Edits to a nanobody against a Romboutsia DUF1659 domain-containing protein

The surface covered by the binder consisted mostly of the target's strands, along with adjoining loop residues and one spot on a helix. It mixed acidic and basic side chains with polar and hydrophobic ones.

Target sequence: MANVLKNPSGLKLKFDCGRNPETGKTVVKSKTYSNLDPNASADDVYEVGASIASLQEYDLLEVAKIDNSTITA

Starting nanobody (VHH): QVQLVESGGGLVQAGGSLRLSCAASGFTGRILLEYWYRQAPGKEREWVAAIYPLTGRTRYADSVKGRFTISRDNAKNTVYLQMNSLKPEDTAVYYCNVFASDETGTEVFYWGQGTQVTVSA

Structure prediction before any mutation:
Amino acid sequence: MANVLKNPSGLKLKFDCGRNPETGKTVVKSKTYSNLDPNASADDVYEVGASIASLQEYDLLEVAKIDNSTITA
Amino acid sequence: QVQLVESGGGLVQAGGSLRLSCAASGFTGRILLEYWYRQAPGKEREWVAAIYPLTGRTRYADSVKGRFTISRDNAKNTVYLQMNSLKPEDTAVYYCNVFASDETGTEVFYWGQGTQVTVSA
């Protein structure tokens, strides 16, 4: 019989960093932050992501929660 | 498959208005970003406006701020560019550009074929 251990989650934010002036192409970048509460609600995760995004000028494209679990016997 | 079809272009006198549409079909994943670009003859392609589905935020190039409005009809999966107080320097081919995931989860930029806007003095 197996058990699940919920490890800390990751918070991944994706940003529109504007256009490369030489190519005209949009530059999309991601950042991942560690130690997110694995039981955080979607609303809480979004608010944390939005707060981090407010500290910089790039427009937010996506907020994702990356869950991590260890299976034990 | 994925298609972006622009429409609404045409000939208009300075001071007039046009509404461009970009109808999106065939997308299986999420649309993350929608832009309008334009390109005048002999010039570099220029970004015009953006709408961000996650937040609903809109952004505009300084040259069109206050005159152009980007919007989205989610039910029709269509993006619009309302262009008011048009000037001869707005004459260009206008392109819809979409950043979205495909059916495998790969994120790709898609382009429409463009629609001509001509503003006479």
């Amino acid at each position: 019989m197996a058990n699940v251990l919920k490890n800390p989650s990751g918070l991944k934010l994706k940003f529109d960093c504007g256009r490369n002036p030489e190519t005209g192409k949009t530059v999309v970048k991601s950042k991942t932050y560690s130690n997110l509460d694995p039981n955080a609600s979607a609303d809480d995760v979004y608010e944390v992501g939005a707060s981090i995004a407010s500290l910089q000028e790039y427009d937010l494209l996506e907020v994702a929660k990356i869950d991590n679990s260890t299976i034990t016997a | 498959q994925v298609q972006l079809v622009e429409s609404g272009g045409g000939l208009v006198q300075a001071g007039g208005s046009l509404r461009l549409s970009c109808a999106a079909s065939g997308f299986t994943g999420r649309i993350l970003l929608e832009y309008w670009y334009r390109q005048a003859p002999g010039k570099e392609r220029e970004w015009v406006a953006a709408i961000y589905p996650l937040t609903g935020r809109t952004r505009y190039a300084d040259s069109v701020k206050g005159r152009f409005t980007i919007s989205r009809d989610n039910a029709k999966n269509t993006v619009y560019l309302q262009m008011n107080s048009l000037k001869p320097e707005d004459t260009a081919v206008y392109y819809c550009n979409v950043f979205a995931s495909d059916e495998t989860g790969t994120e790709v930029f898609y382009w429409g074929q463009g629609t001509q806007v001509t503003v006479s003095a």

All structures and effects here were computed by prediction, and none was measured. Residues are numbered sequentially along each chain, not by an antibody scheme. Each mutant was built on and compared with the best design so far, called the reference. The first reference was the starting nanobody, which could not be placed on the target with confidence.

Mutant 1. A100T and E107D on the binder: predicted binding up vs. the reference. With these CDR3 edits a pose emerged, in which D107 formed a salt bridge with target K14 and T100 had no lasting contact. The shorter acid may have suited the lysine, but neither edit was tested alone. Both were carried forward.

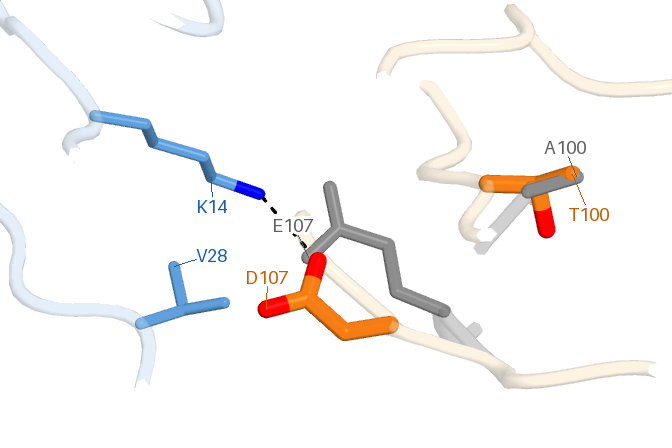
E107D and A100T with target K14 and V28, showing old side chains in gray, new ones in orange and target residues in blue. Here and below, any dashes link polar atoms that lie close in one sampled model; the description keeps to bonds found in a majority of the models.

Mutant 2. For the L32K and Y52R variant, predicted affinity fell sharply relative to the reference. L32 in CDR1 had rested against target E62, while Y52 in CDR2 had hydrogen-bonded to target D16 and lain against D16, D59 and L61. Positive charges might seem suited to these acids, yet no reliable pose remained. Lost packing may have outweighed any attraction.

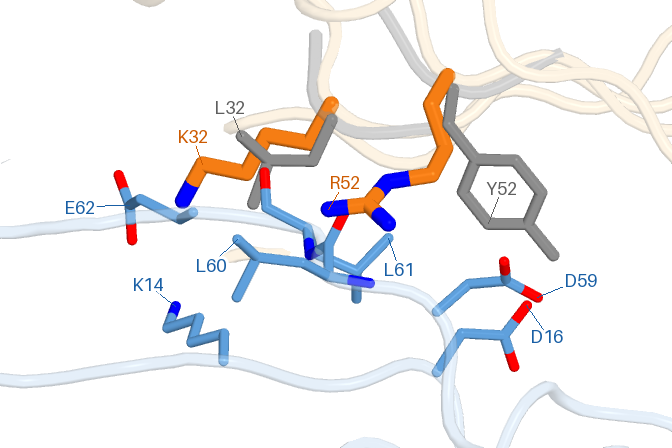
Y52R and L32K laid onto the earlier pose, with target D16, D59, L61 and E62.

Mutant 3. The model said Y35K with Y52I greatly weakened the interface. Y35 in CDR1 had hydrogen-bonded to target D16 and T26, so the pair removed both tyrosine hydroxyls that met D16, along with their rings. The binder's placement became uncertain, and the damage could not be assigned to either edit.

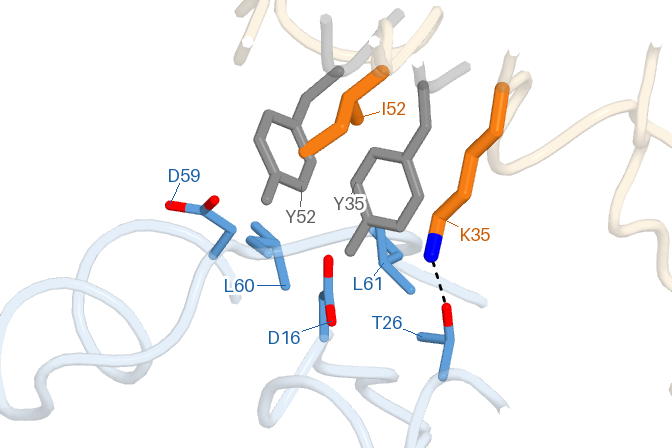
Y52I and Y35K with target D16, T26, D59 and L61.

Mutant 4. The affinity of the Y35W, Y52D and S101G variant was estimated to be lower than that of the reference. No dependable pose was found. Besides replacing both tyrosines, the edits removed the hydrogen bond from S101 in CDR3 to target K14. An aspartate at binder position 52 could also have been repelled by target D16 and D59.

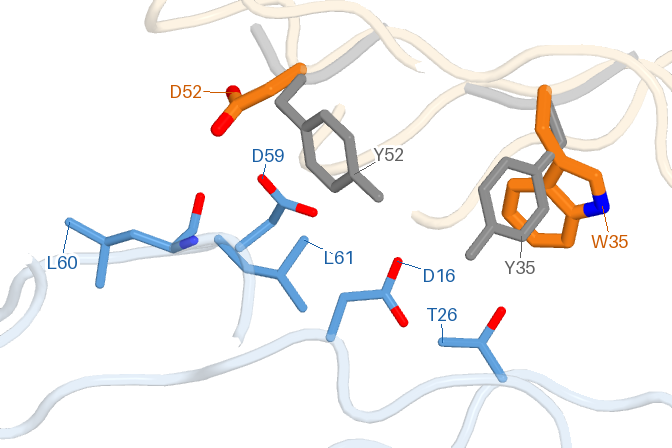
Y52D and Y35W laid onto the earlier pose, with target D16, T26, D59 and L61.

Mutant 5. L54E on the binder: predicted binding far down vs. the reference. This CDR2 leucine had nestled among target Y46, L60, L61 and E62, and with glutamate the pose was no longer defined. A charge probably fitted poorly in this largely hydrophobic patch, particularly beside another acid.

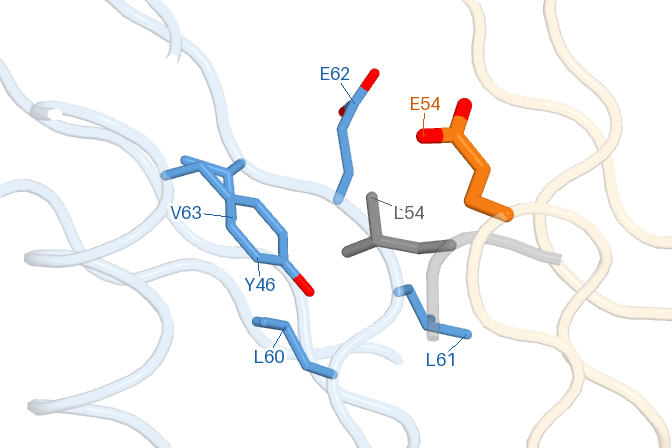
L54E laid onto the earlier pose, with target Y46, L60, L61 and E62.

Mutant 6. For the Y52F variant, predicted affinity dropped steeply. Phenylalanine kept the ring that had lain against target D16, D59 and L61, but lacked the hydroxyl that bonded to D16. That small difference left no trustworthy pose, suggesting that the hydroxyl was central to this residue's role.

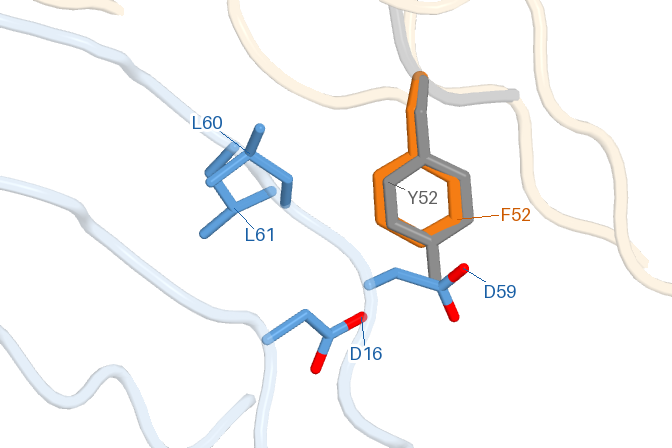
Y52F laid onto the earlier pose, with target D16, D59 and L61.

Mutant 7. The model said Y35I with G105D left the interface about as strong as before. I35 gave up the hydrogen bonds to target D16 and T26 and leaned on target R19 instead. In CDR3, G105 had only grazed target K14, whereas D105 formed salt bridges with K12 and K14 but sat near the like charge of target E62. Gains and losses may have cancelled, and the reference was retained.

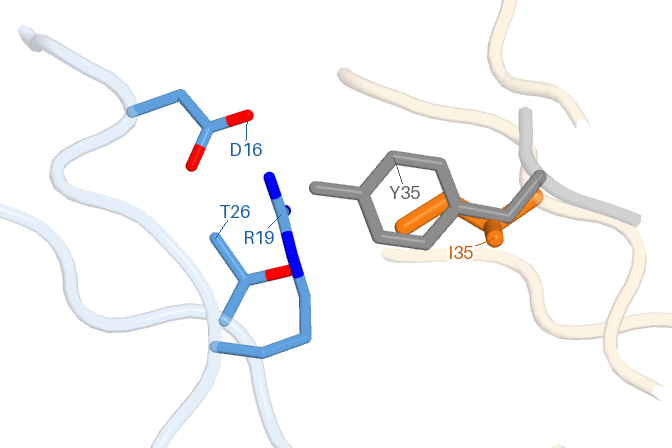
Y35I with target D16, R19 and T26.

Mutant 8. The F109Q variant's affinity was estimated to be much higher than that of the reference. In CDR3, the phenylalanine had lain against target K25 and T26, while glutamine hydrogen-bonded to both the backbone and the side chain of T26. An amide plausibly satisfied polar groups on this strand that a ring could only cover. Elsewhere, binder L32 gained packing with target L61, L33 with D16 and F99 with T26, while F99 left L61 and Y35 lost its bond to D16. F109Q joined the reference.

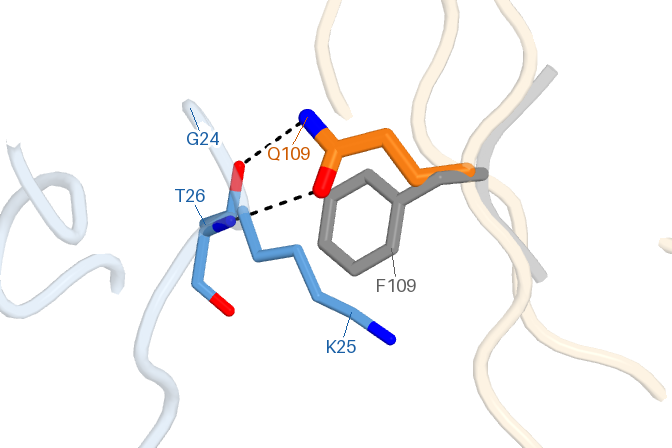
F109Q with target G24, K25 and T26.

Mutant 9. D107T on the binder: predicted binding far down vs. the reference. Neutral threonine could not keep the salt bridge to target K14, and the model no longer settled on a pose. The charge pair therefore appeared to be an anchor.

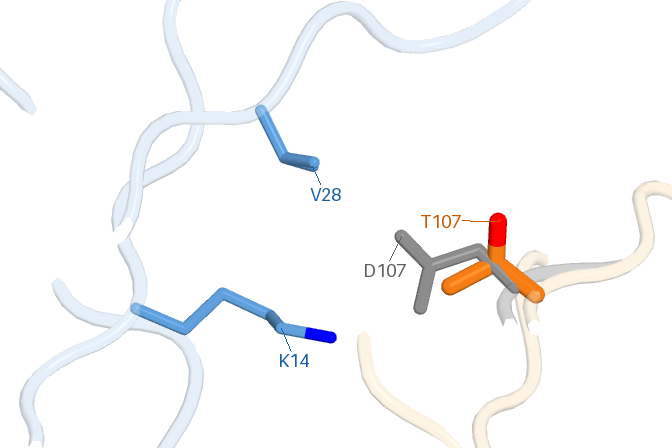
D107T laid onto the earlier pose, with target K14 and V28.

Mutant 10. For the T55P variant, predicted affinity fell a long way. Both side chains at this CDR2 position only brushed target Y46 and L60. However, the neighbouring L54 lost its packing with target L60, L61 and E62. Proline restricts the backbone and may have bent the loop enough to displace that leucine.

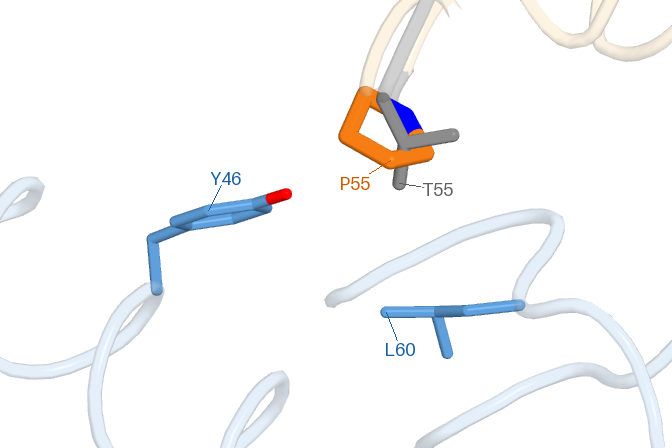
T55P with target Y46 and L60.

Mutant 11. The model said L54R with G105L severely weakened the interface. Arginine replaced the leucine seated among target Y46, L60, L61 and E62, and leucine added bulk where glycine had skimmed target K14. No convincing pose survived. This fitted the idea that the patch disfavors charge, although G105L could have contributed.

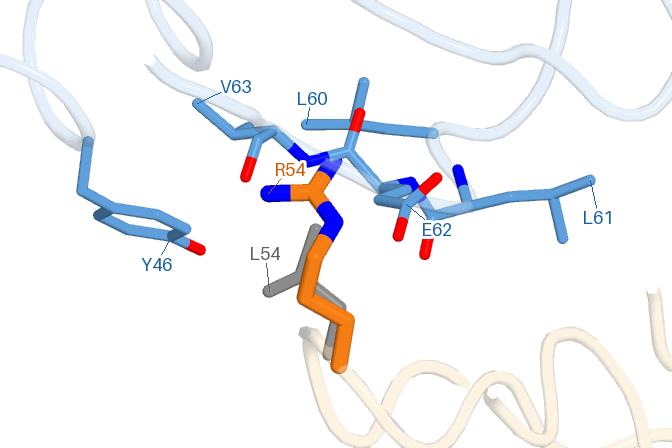
L54R laid onto the earlier pose, with target Y46, L60, L61 and E62.

Mutant 12. The affinity of the Y52R and F99G variant was estimated to be far below that of the reference. R52 formed salt bridges with target D16 and D59, both hydrogen-bond partners of Y52 by this stage, but did not keep the packing with L61. G99 in CDR3 lost the phenylalanine's contacts with target T26 and V28, and binder Q109 lost a hydrogen bond to T26. The new charge pairs apparently could not offset these losses.

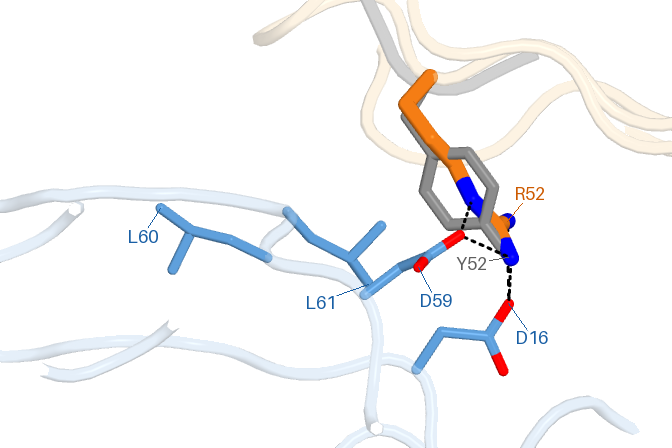
Y52R with target D16, D59 and L61.

Mutant 13. L33G and Q109S on the binder: predicted binding flat vs. the reference. L33 in CDR1 had packed against target D16 and L61, whereas glycine scarcely reached L61. S109 lost the glutamine's bonds to target T26. New contacts from binder Y35 to target D16, Y37 to R19 and R59 to D59 may have compensated, but others were lost too, and the contacts did not clearly explain the result. Neither edit was kept.

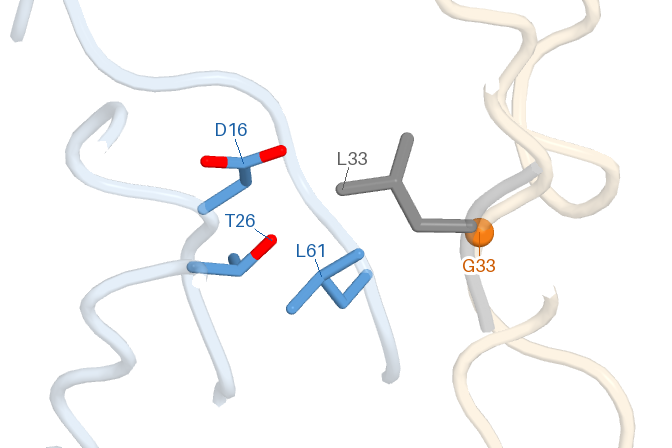
L33G with target D16, T26 and L61.

Mutant 14. For the L32E, Y52L and L54D variant, predicted affinity fell heavily. Acids replaced two leucines that had packed against target L61 and E62, and L52 could not hydrogen-bond to target D16 or D59. The binder had no credible placement, and any of the three edits could have been responsible.

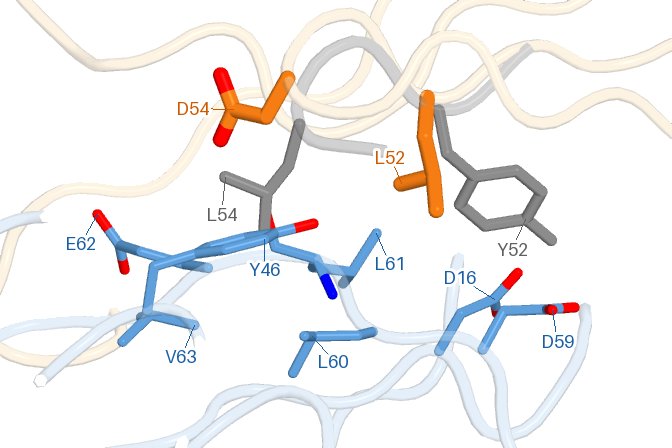
Y52L and L54D laid onto the earlier pose, with target D16, Y46, D59, L60, L61 and E62.

Mutant 15. The model said S101D greatly weakened the interface. Serine had hydrogen-bonded to target K14. Aspartate formed no salt bridge with that lysine and instead lay close to target E62, which also lost its contact with binder L32. Repulsion between the acids was a likely cause.

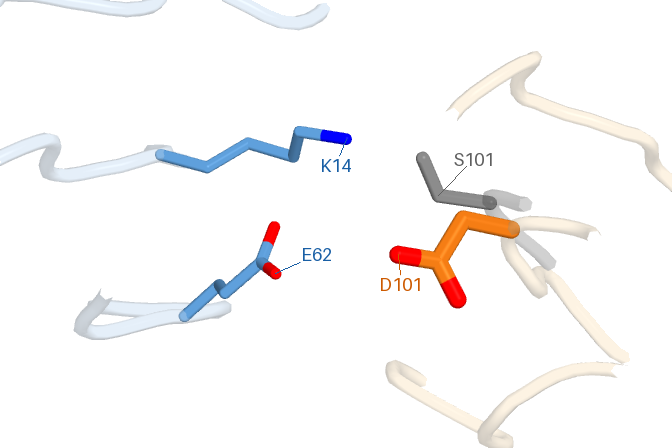
S101D with target K14 and E62.

Mutant 16. The affinity of the F99L, T104Y and V108D variant was estimated to be higher than that of the reference. L99 kept the contact with target T26 but not V28, and the other two CDR3 positions had no persistent contact before or after. The binder's G105 backbone gained a hydrogen bond to target K14, framework W111 settled against target G24, and L33 moved from target D16 to T26. The benefit may have come indirectly through loop shape, with no edit separable from the others. All three were carried forward.

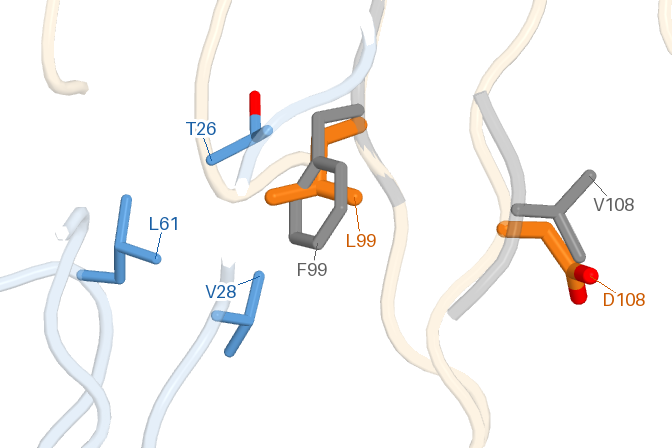
F99L and V108D with target T26, V28 and L61.

Mutant 17. Q109S on the binder: predicted binding down vs. the reference. Glutamine had packed against target K25 and hydrogen-bonded to T26, while serine made only a glancing contact with K25. Binder W111 also came away from target G24. Serine was probably too short to reach T26, a loss that L33G or the different background may have masked in mutant 13. Q109 was retained.

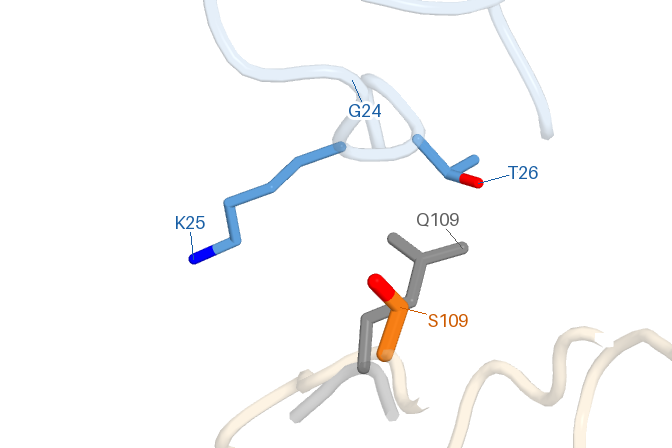
Q109S with target G24, K25 and T26.

The best design was mutant 16, carrying F99L, A100T, T104Y, E107D, V108D and F109Q. Its predicted binding was far better than that of the start, although the modelled interface was only moderately confident.

Final sequence: QVQLVESGGGLVQAGGSLRLSCAASGFTGRILLEYWYRQAPGKEREWVAAIYPLTGRTRYADSVKGRFTISRDNAKNTVYLQMNSLKPEDTAVYYCNVLTSDEYGTDDQYWGQGTQVTVSA

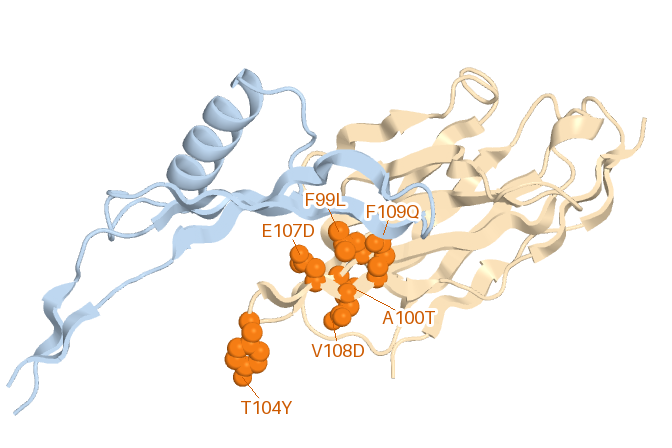
The whole final complex, with the target in pale blue, the binder in pale orange and side chains that differ from the start as orange spheres.

For this target, the predictions favored a tyrosine at binder position 52, with its ring against target L61 and its hydroxyl available to D16 and D59. They favored a leucine at 54 in the patch formed by target Y46, L60, L61 and E62. In CDR3, they favored aspartate at 107 and a small neutral hydrogen-bonding residue at 101, both meeting target K14, and a glutamine at 109 reaching target T26.

Around these anchors, binder L32, L33 and L99 supplied packing, R30 and R59 paired with target E62 and D59, and framework Y37, W47 and W111 covered target G24 and R19, though none of these was tested alone. Binder positions 33 and 35 tolerated change in some combinations. The predictions argued against losing the hydroxyl at 52, a charge at 54, proline at 55, an acid at 101 and removing the charge at 107. A nearby opposite charge on the target was not enough to make a charged replacement favorable.